Q: The target is the SrfA protein from Gammaproteobacteria: MAEPQDKYTRRTGRTWADDQATYNRLREEADAARQKLRESGYSGAEYDQLRQAAFDLNRKANQYWEQMLSDLRQED
The starting binder is an antibody Fv: VH: QVQLVQSGAEVKKPGASVKVSCKAFGYTFTVHVIHWVRQAPGQGLEWVGWILAVFDFTRYAQKFQGRVTMTRDTSISTAYMELSRLRSDDTAVYYCARLPSYSQPGDNSWGQGTMVTVSS VL: DIQMTQSPSSVSASVGDRVTIACQASQYIDNDLNWYQQRPGKAPQLLIYAASNLQSGVPSRFSGSGSGTDFTLTINSLQPEDFATYYCQQSQDQPLTFGGGTKLEIK

Structure prediction before any mutation:
Amino acid sequence: MAEPQDKYTRRTGRTWADDQATYNRLREEADAARQKLRESGYSGAEYDQLRQAAFDLNRKANQYWEQMLSDLRQED
Amino acid sequence: QVQLVQSGAEVKKPGASVKVSCKAFGYTFTVHVIHWVRQAPGQGLEWVGWILAVFDFTRYAQKFQGRVTMTRDTSISTAYMELSRLRSDDTAVYYCARLPSYSQPGDNSWGQGTMVTVSS
Amino acid sequence: DIQMTQSPSSVSASVGDRVTIACQASQYIDNDLNWYQQRPGKAPQLLIYAASNLQSGVPSRFSGSGSGTDFTLTINSLQPEDFATYYCQQSQDQPLTFGGGTKLEIK
């Protein structure tokens, strides 16, 4: 409860709640890009751009999440 | 040793709900994600979602949005998955698991599975 | 969703054979691919993580290769305990998705 949140904040200078809000925004962007890719039917003139955007945004969201978990689990 | 122990088999009617439990041993339950994965008889594996226990933070596969709720009780190191409005194609073995991630690439622990049968 | 296509769906083999199982992702997943073994009536167990890394306690006759979209699980010198179903699984994006499975049967 309070102890994990306090350790997280001391270590990162940020609250979990703030980082979770950031992650949620990154995930929403990634999900939107994937939806556009699905709507393209995985073909057409814009396919390569849509594919790359979806991949990059998803990677960014995943990396942010994994850093949050790493910071949460770190033992001082 | 990490160990996940699940509740027993359930028989349900269509339209009912089921809540499966998963008790964790041998690790700090609160700071690790628990995944739920199901397998219909004779079928492959299907991811349902995950929960991060300390913050009650969840993510569900879109297929299950609105029907699944994952919760936990940190005082007994137990995760729960509740599936509502059951239908016959929800008949499956439901597993809780720790799965590989970037930060823990070899992570692997599975509960023994909970058979949920939905029949009239 | 990232679709994982696994082939073949089943294979018959004899003890001592070399078996290869293929897994293809519908989009680039780097090396975020895991392989599992599932014996009848049991939970899946991790064999290979991050495409090519052997899980602790898994015999060296198992190996994984590939990156991007095309991945392979190889079992050298098949043993009786290897007759099971094998699944690939991507962890690049959610929902996490599994291949349809490959049932390895005794010939």
């Amino acid at each position: 409860m309070a102890e994990p949140q306090d350790k997280y904040t001391r270590r990162t200078g940020r609250t979990w709640a703030d980082d979770q809000a950031t992650y949620n925004r990154l995930r929403e962007e990634a999900d939107a890009a994937r939806q556009k890719l699905r709507e393209s039917g995985y073909s057409g003139a814009e396919y390569d751009q849509l594919r790359q955007a979806a991949f990059d945004l998803n990677r960014k969201a995943n990396q942010y999440w994994e850093q949050m978990l790493s910071d949460l689990r770190q033992e001082d | 040793q990490v160990q996940l122990v699940q509740s027993g088999a359930e028989v349900k009617k269509p339209g009912a709900s089921v809540k499966v439990s998963c008790k964790a041993f041998g690790y700090t339950f609160t700071v690790h994600v628990i995944h739920w994965v199901r397998q219909a008889p004779g079928q492959g594996l299907e991811w349902v979602g995950w929960i991060l226990a300390v913050f009650d933070f969840t993510r569900y596969a879109q297929k299950f949005q609105g029907r699944v709720t994952m919760t936990r009780d940190t005082s007994i190191s137990t995760a729960y998955m509740e599936l509502s409005r059951l239908r016959s194609d929800d008949t499956a073995v439901y597993y809780c698991a720790r799965l590989p991630s970037y930060s823990q690439p070899g992570d692997n622990s599975w509960g023994q599975g909970t058979m949920v049968t939905v029949s009239s | 969703d990232i679709q994982m296509t696994q082939s073949p769906s089943s294979v018959s083999a004899s003890v001592g054979d070399r078996v290869t199982i293929a897994c293809q992702a519908s989009q680039y997943i780097d090396n975020d691919l895991n392989w599992y073994q599932q014996r009848p009536g049991k939970a899946p167990q991790l064999l290979i993580y991050a495409a090519s890394n052997l899980q602790s306690g898994v015999p060296s006759r198992f190996s994984g290769s590939g990156s991007g979209t095309d991945f392979t699980l190889t079992i050298n010198s098949l043993q009786p305990e290897d007759f099971a179903t094998y699944y690939c699984q991507q962890s690049q994006d959610q929902p996490l998705t599994f291949g349809g499975g490959t049932k390895l049967e005794i010939k």
Where do they meet?

A: On a largely helical surface. The heavy chain covers a hydrophobic patch around target Trp16, Trp65, Leu69 and Leu72, while the light chain reaches target Phe55, Asn58 and Asn62. Numbering runs sequentially along each chain. All structures and binding effects here are computed, not measured.

Q: Is binding preserved with heavy V31L/R59W?

A: No, it's predicted to fall. In CDR-H1, heavy Leu31 keeps valine's contacts with target Leu72 and Arg73. In CDR-H2, heavy Arg59 lies against target Arg27 and forms a salt bridge with target Asp31, whereas tryptophan finds no stable partner. Heavy Leu52 also loses target Leu72. The missing bridge may matter, but neither edit is tested alone.

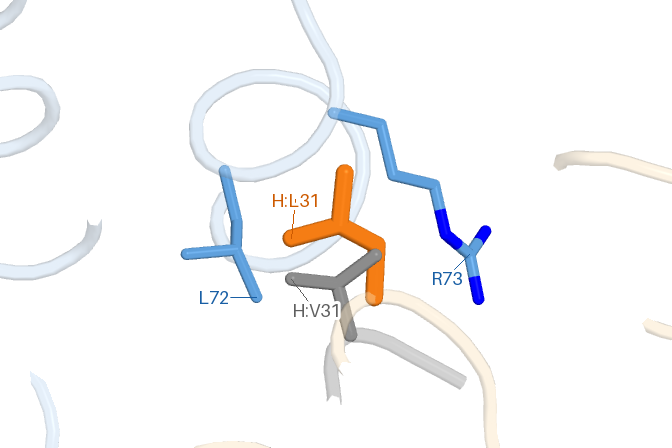
Heavy V31L, with the old side chain gray, the new one orange, and target Leu72 and Arg73 blue. The close-ups each come from a single predicted structure, whose polar contacts are dashed; the discussion ignores those that don't recur across predictions.

Q: Suppose someone swaps in heavy V54E. Is that an upgrade?

A: Yes, a predicted upgrade, and it becomes the parent. This CDR-H2 residue rests against target Pro4 before and after. Glutamate adds only a nearby like charge, target Glu3, so the contacts don't explain the gain.

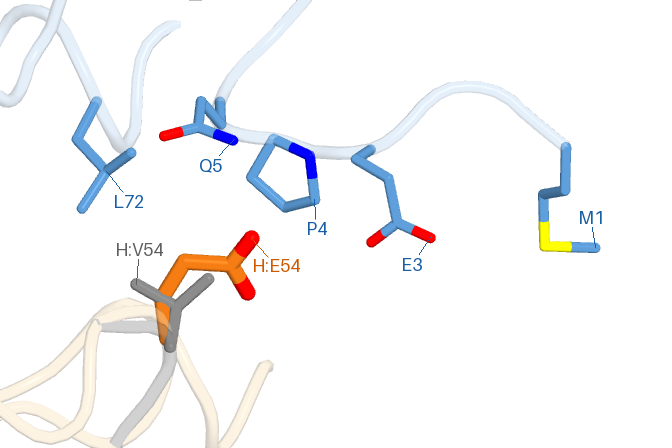
Heavy V54E with target Glu3, Pro4 and Gln5.

Q: Gain, loss or no change from heavy F55L with light N31G?

A: A large predicted loss. Heavy Phe55 in CDR-H2 sits against target Gln5, Trp16 and Leu72, while light Asn31 in CDR-L1 has no consistent contact. The variant can't be placed reliably on the target, so its contacts are unknown, as is each edit's share of the damage.

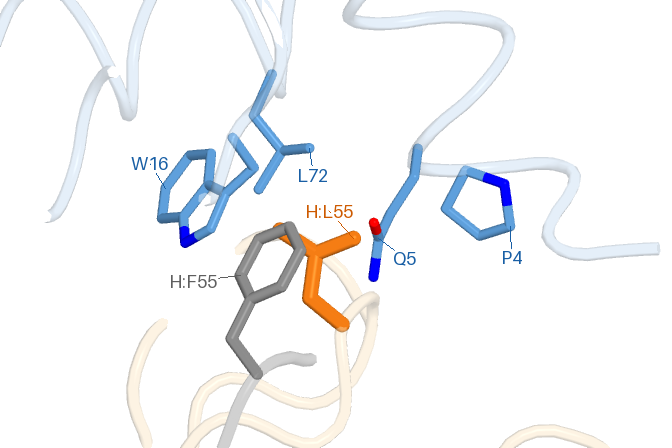
Heavy F55L with target Pro4, Gln5, Trp16 and Leu72.

Q: Does heavy L52Y do anything to binding at all?

A: Yes, it's expected to weaken it greatly. Heavy Leu52 in CDR-H2 nestles among target Trp16, Trp65, Leu69 and Leu72. Tyrosine is plausibly too bulky or polar for that spot, though no dependable pose emerges to confirm it.

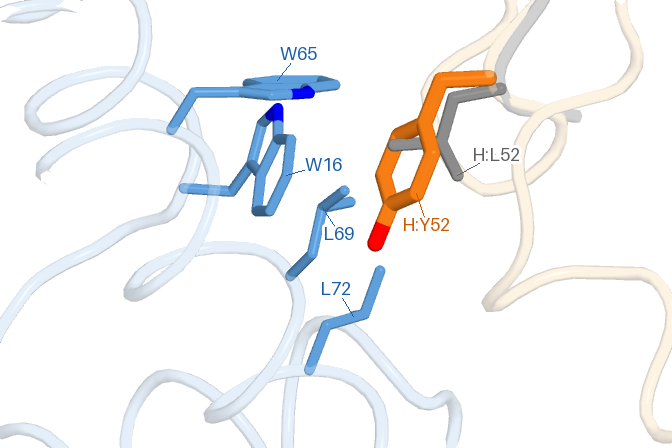
Heavy L52Y laid onto the parent's pose, with target Trp16, Trp65, Leu69 and Leu72.

Q: What is the net effect of heavy H32Q?

A: A net loss in predicted binding. Heavy His32 in CDR-H1 lies against target Arg73, which glutamine only grazes. A flat ring may offer arginine a better surface than a flexible amide does.

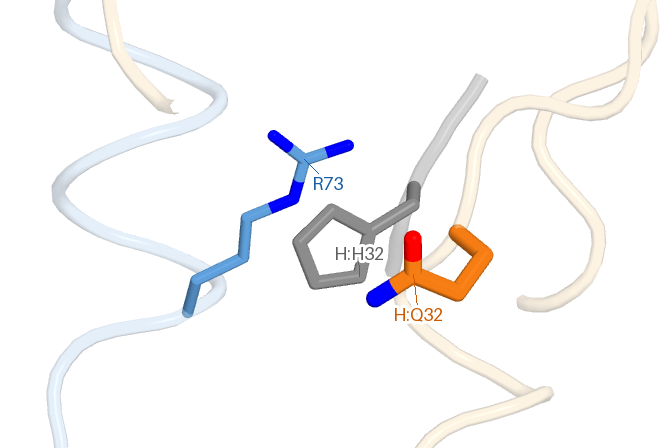
Heavy H32Q with target Arg73.

Q: Is binding preserved with heavy H32E?

A: No, modelled binding is reduced. Glutamate replaces histidine's packing with a salt bridge to target Arg73, but heavy Leu52 loses target Trp65. The charge pair apparently doesn't make up for the lost packing.

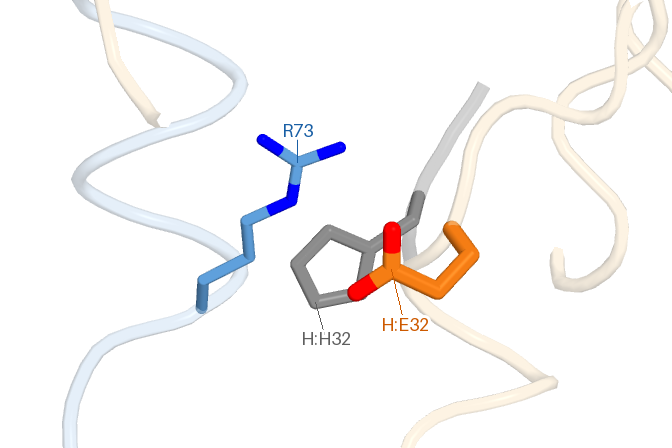
Heavy H32E with target Arg73.

Q: Would heavy T30Y/F55Y be an upgrade?

A: No, a predicted downgrade. Heavy Thr30 in CDR-H1 brushes target Pro4, and its replacement makes no lasting contact. Heavy Tyr55 keeps target Trp16 and Leu72 but loses target Gln5. Its added hydroxyl may suit this greasy patch poorly, although either edit could be responsible.

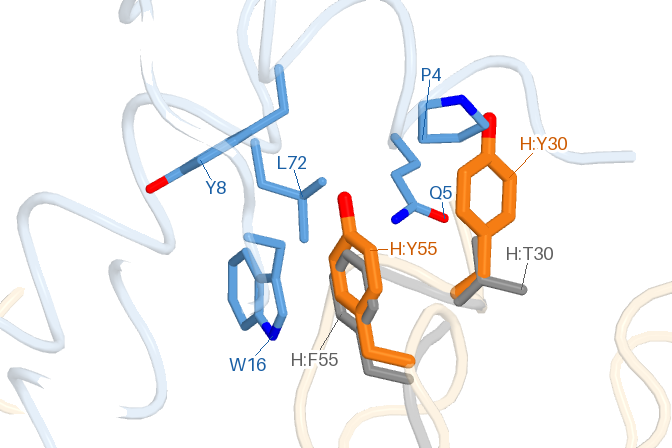
Heavy T30Y/F55Y with target Pro4, Gln5, Tyr8, Trp16 and Leu72.

Q: Gain, loss or no change from heavy H32D?

A: A large computed loss. Aspartate also trades histidine's packing for a salt bridge with target Arg73, and heavy Gln104 loses its hydrogen bond to that arginine. Together, the three replacements suggest that histidine's shape matters more here than a complementary charge.

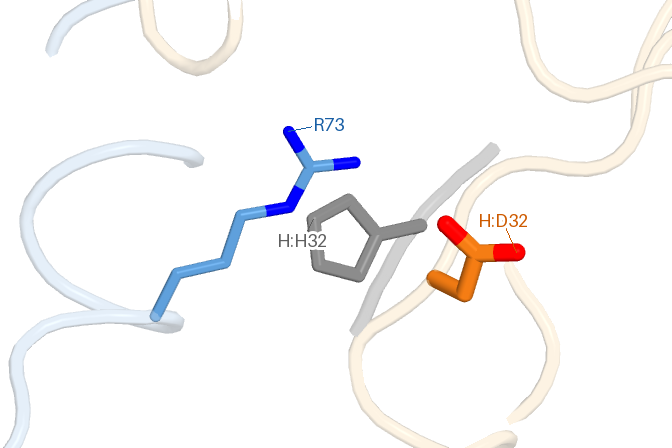
Heavy H32D with target Arg73.

Q: Does heavy R59E with light D30N do anything?

A: Yes, it weakens predicted binding. In this parent, heavy Arg59 only skims target Tyr23 and Arg27, and glutamate retains just the faint touch on the tyrosine. Light residue 30 in CDR-L1 meets target Phe55 either way. Such small contact changes leave the loss unexplained.

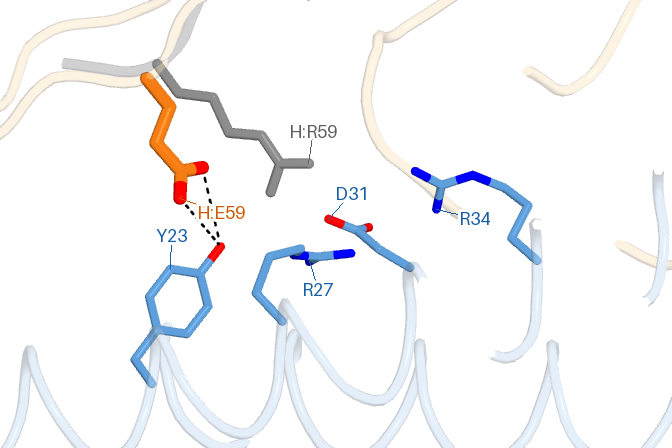
Heavy R59E with target Tyr23, Arg27, Asp31 and Arg34.

Q: What is the net effect of giving the parent heavy R59Y?

A: A net loss, as modelled. Tyrosine gives up arginine's glancing contacts with target Tyr23 and Arg27, and neighbouring heavy Phe57 loses target Tyr23 too. Every replacement of heavy Arg59 so far accompanies a loss, so its reach or positive charge may be useful.

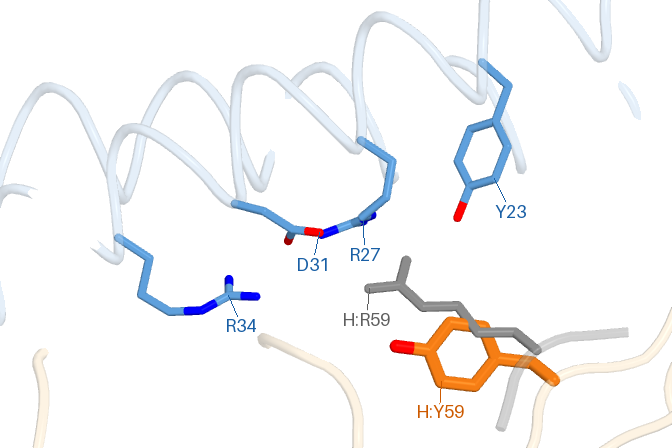
Heavy R59Y with target Tyr23, Arg27, Asp31 and Arg34.

Q: Is binding preserved with heavy T30I/S103R?

A: No, it's predicted to drop sharply, and the variant has no trustworthy pose. Heavy Thr30 hardly reaches target Pro4, but heavy Ser103 in CDR-H3 hydrogen-bonds to target Glu66 and Arg73. A long, positive side chain could disrupt that network and repel the target arginine, though the edits aren't separated.

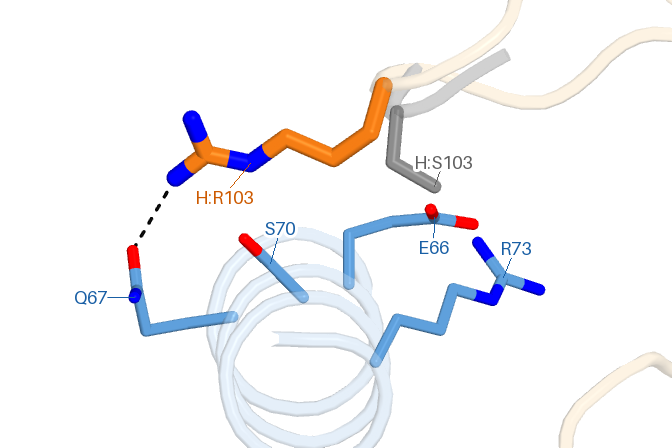
Heavy S103R with target Glu66, Gln67, Ser70 and Arg73.

Q: Suppose light D30E/Q92L goes in. An upgrade?

A: Yes, a computed upgrade, and both edits join heavy V54E in the parent. Light Glu30 stays against target Phe55 and, being longer than aspartate, reaches target Arg59 for a salt bridge. In CDR-L3, light Leu92 keeps glutamine's contact with target Phe55 and its backbone hydrogen bond to target Asn62, while packing replaces the backbone bond to target Asn58. The charge pair, the added nonpolar surface or both could help.

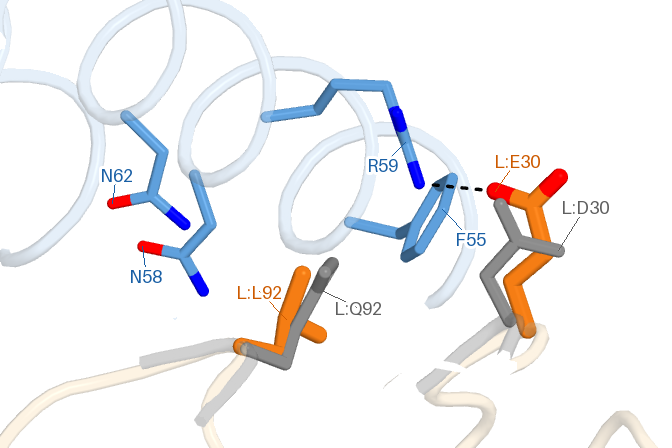
Light D30E/Q92L with target Phe55, Asn58, Arg59 and Asn62.

Q: Gain, loss or no change from heavy F55L alone?

A: A large predicted loss. In this parent, heavy Phe55 touches target Trp16 and Leu72. Leucine keeps the tryptophan and picks up target Gln5, but lets go of target Leu72, while heavy Phe57 loses target Tyr23. With the loop otherwise unchanged, the smaller side chain seems unable to span the patch.

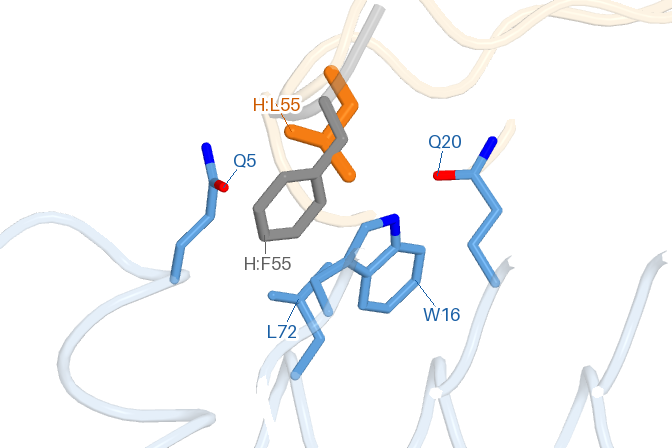
Heavy F55L with target Gln5, Trp16, Gln20 and Leu72.

Q: Does heavy F55L/D56P do anything to binding?

A: Yes, it's predicted to strengthen it, and the pair is carried forward. Heavy Leu55 now touches target Pro4, Gln5 and Tyr8 as well as Trp16 and Leu72, with a backbone hydrogen bond to that tryptophan. Heavy Asp56 has no regular partner, but proline there makes a backbone hydrogen bond with target Gln20. Heavy Phe57 gains target Trp16 and Asn24, and heavy Arg59 settles against target Tyr23. In exchange, heavy His32 and Gln104 lose target Arg73, and light Asp93 loses its packing against target Arg34.

Since leucine alone does much worse in the same parent, proline makes the difference, perhaps by restricting CDR-H2 to a shape that seats the leucine. Proline without the leucine is untested.

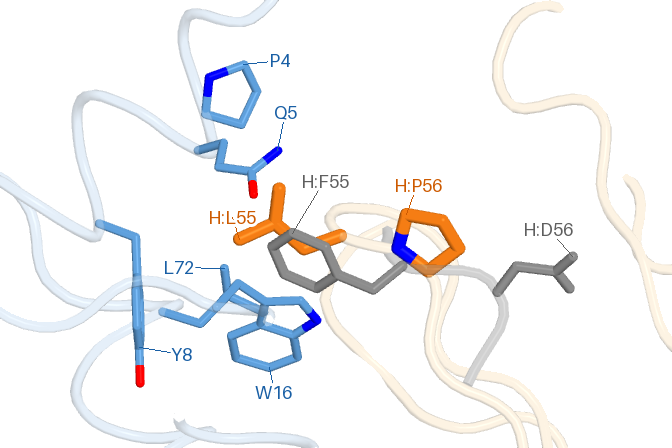
Heavy F55L/D56P with target Pro4, Gln5, Tyr8, Trp16 and Leu72.

Q: What is the net effect of heavy Y102R?

A: A large net loss in expected binding. Both side chains at this CDR-H3 position lie against target Glu66, and arginine forms no salt bridge despite the opposite charge. Elsewhere, heavy Val33 gains target Leu69, heavy Gln104 meets target Arg73, and light Leu92 adds a backbone bond to target Asn58. However, heavy Leu52, light Gln27 and light Tyr28 lose target Trp65, Leu37 and Arg51, respectively. Such scattered changes suggest that tyrosine helps set how the whole Fv sits.

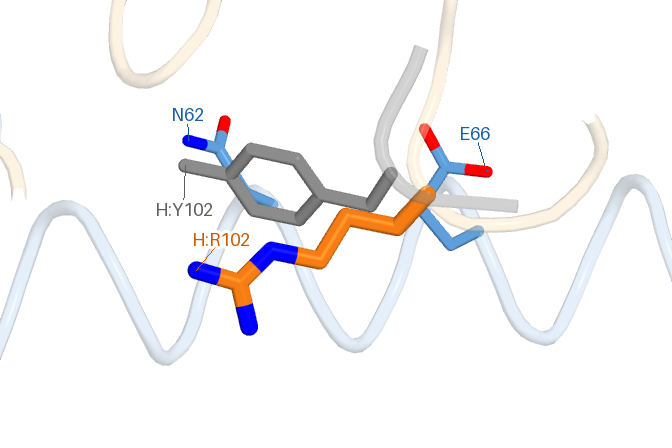
Heavy Y102R with target Asn62 and Glu66.

Q: Which design comes out best overall?

A: The one with heavy V54E/F55L/D56P and light D30E/Q92L. Its predicted binding is far better than the starting design's, with moderate confidence in the modelled interface. Its sequence is: VH: QVQLVQSGAEVKKPGASVKVSCKAFGYTFTVHVIHWVRQAPGQGLEWVGWILAELPFTRYAQKFQGRVTMTRDTSISTAYMELSRLRSDDTAVYYCARLPSYSQPGDNSWGQGTMVTVSS VL: DIQMTQSPSSVSASVGDRVTIACQASQYIENDLNWYQQRPGKAPQLLIYAASNLQSGVPSRFSGSGSGTDFTLTINSLQPEDFATYYCQQSLDQPLTFGGGTKLEIK

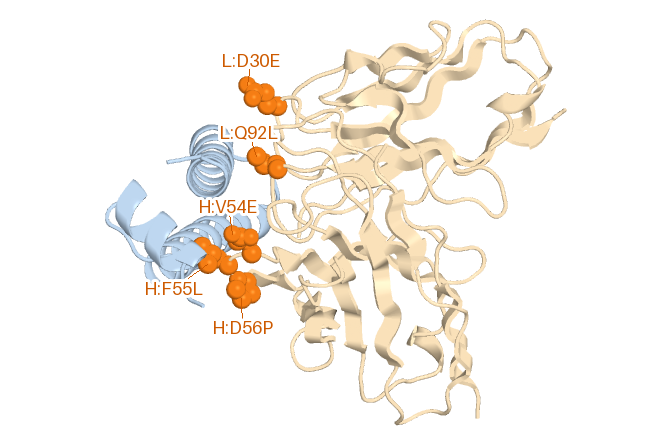
The final complex, with the target pale blue, the binder pale orange and the side chains changed from the start as orange spheres.

Q: So what does this target want from a binder?

A: The predictions favor a hydrophobic CDR-H2, with heavy Trp50, Leu52, Leu55 and Phe57 covering the patch around target Trp16, Trp65 and Leu72. Heavy Leu55 is favored only alongside heavy Pro56; otherwise phenylalanine does better. Glutamate is preferred to valine at heavy 54, for unclear reasons.

Around that core, they favor keeping heavy Arg59, an aromatic heavy Tyr102 and a small, hydrogen-bonding heavy Ser103 beside target Glu66. On the light chain, acidic Glu30 and nonpolar Leu92 together suit the surface around target Phe55, while light Asp93 pairs with target Arg27 and Arg34.

They disfavor tyrosine at heavy 52, glutamine or an acid at heavy 32, and arginine at heavy 102 or, less certainly, 103. An opposite charge nearby on the target is not enough reason to give up a side chain that already fits.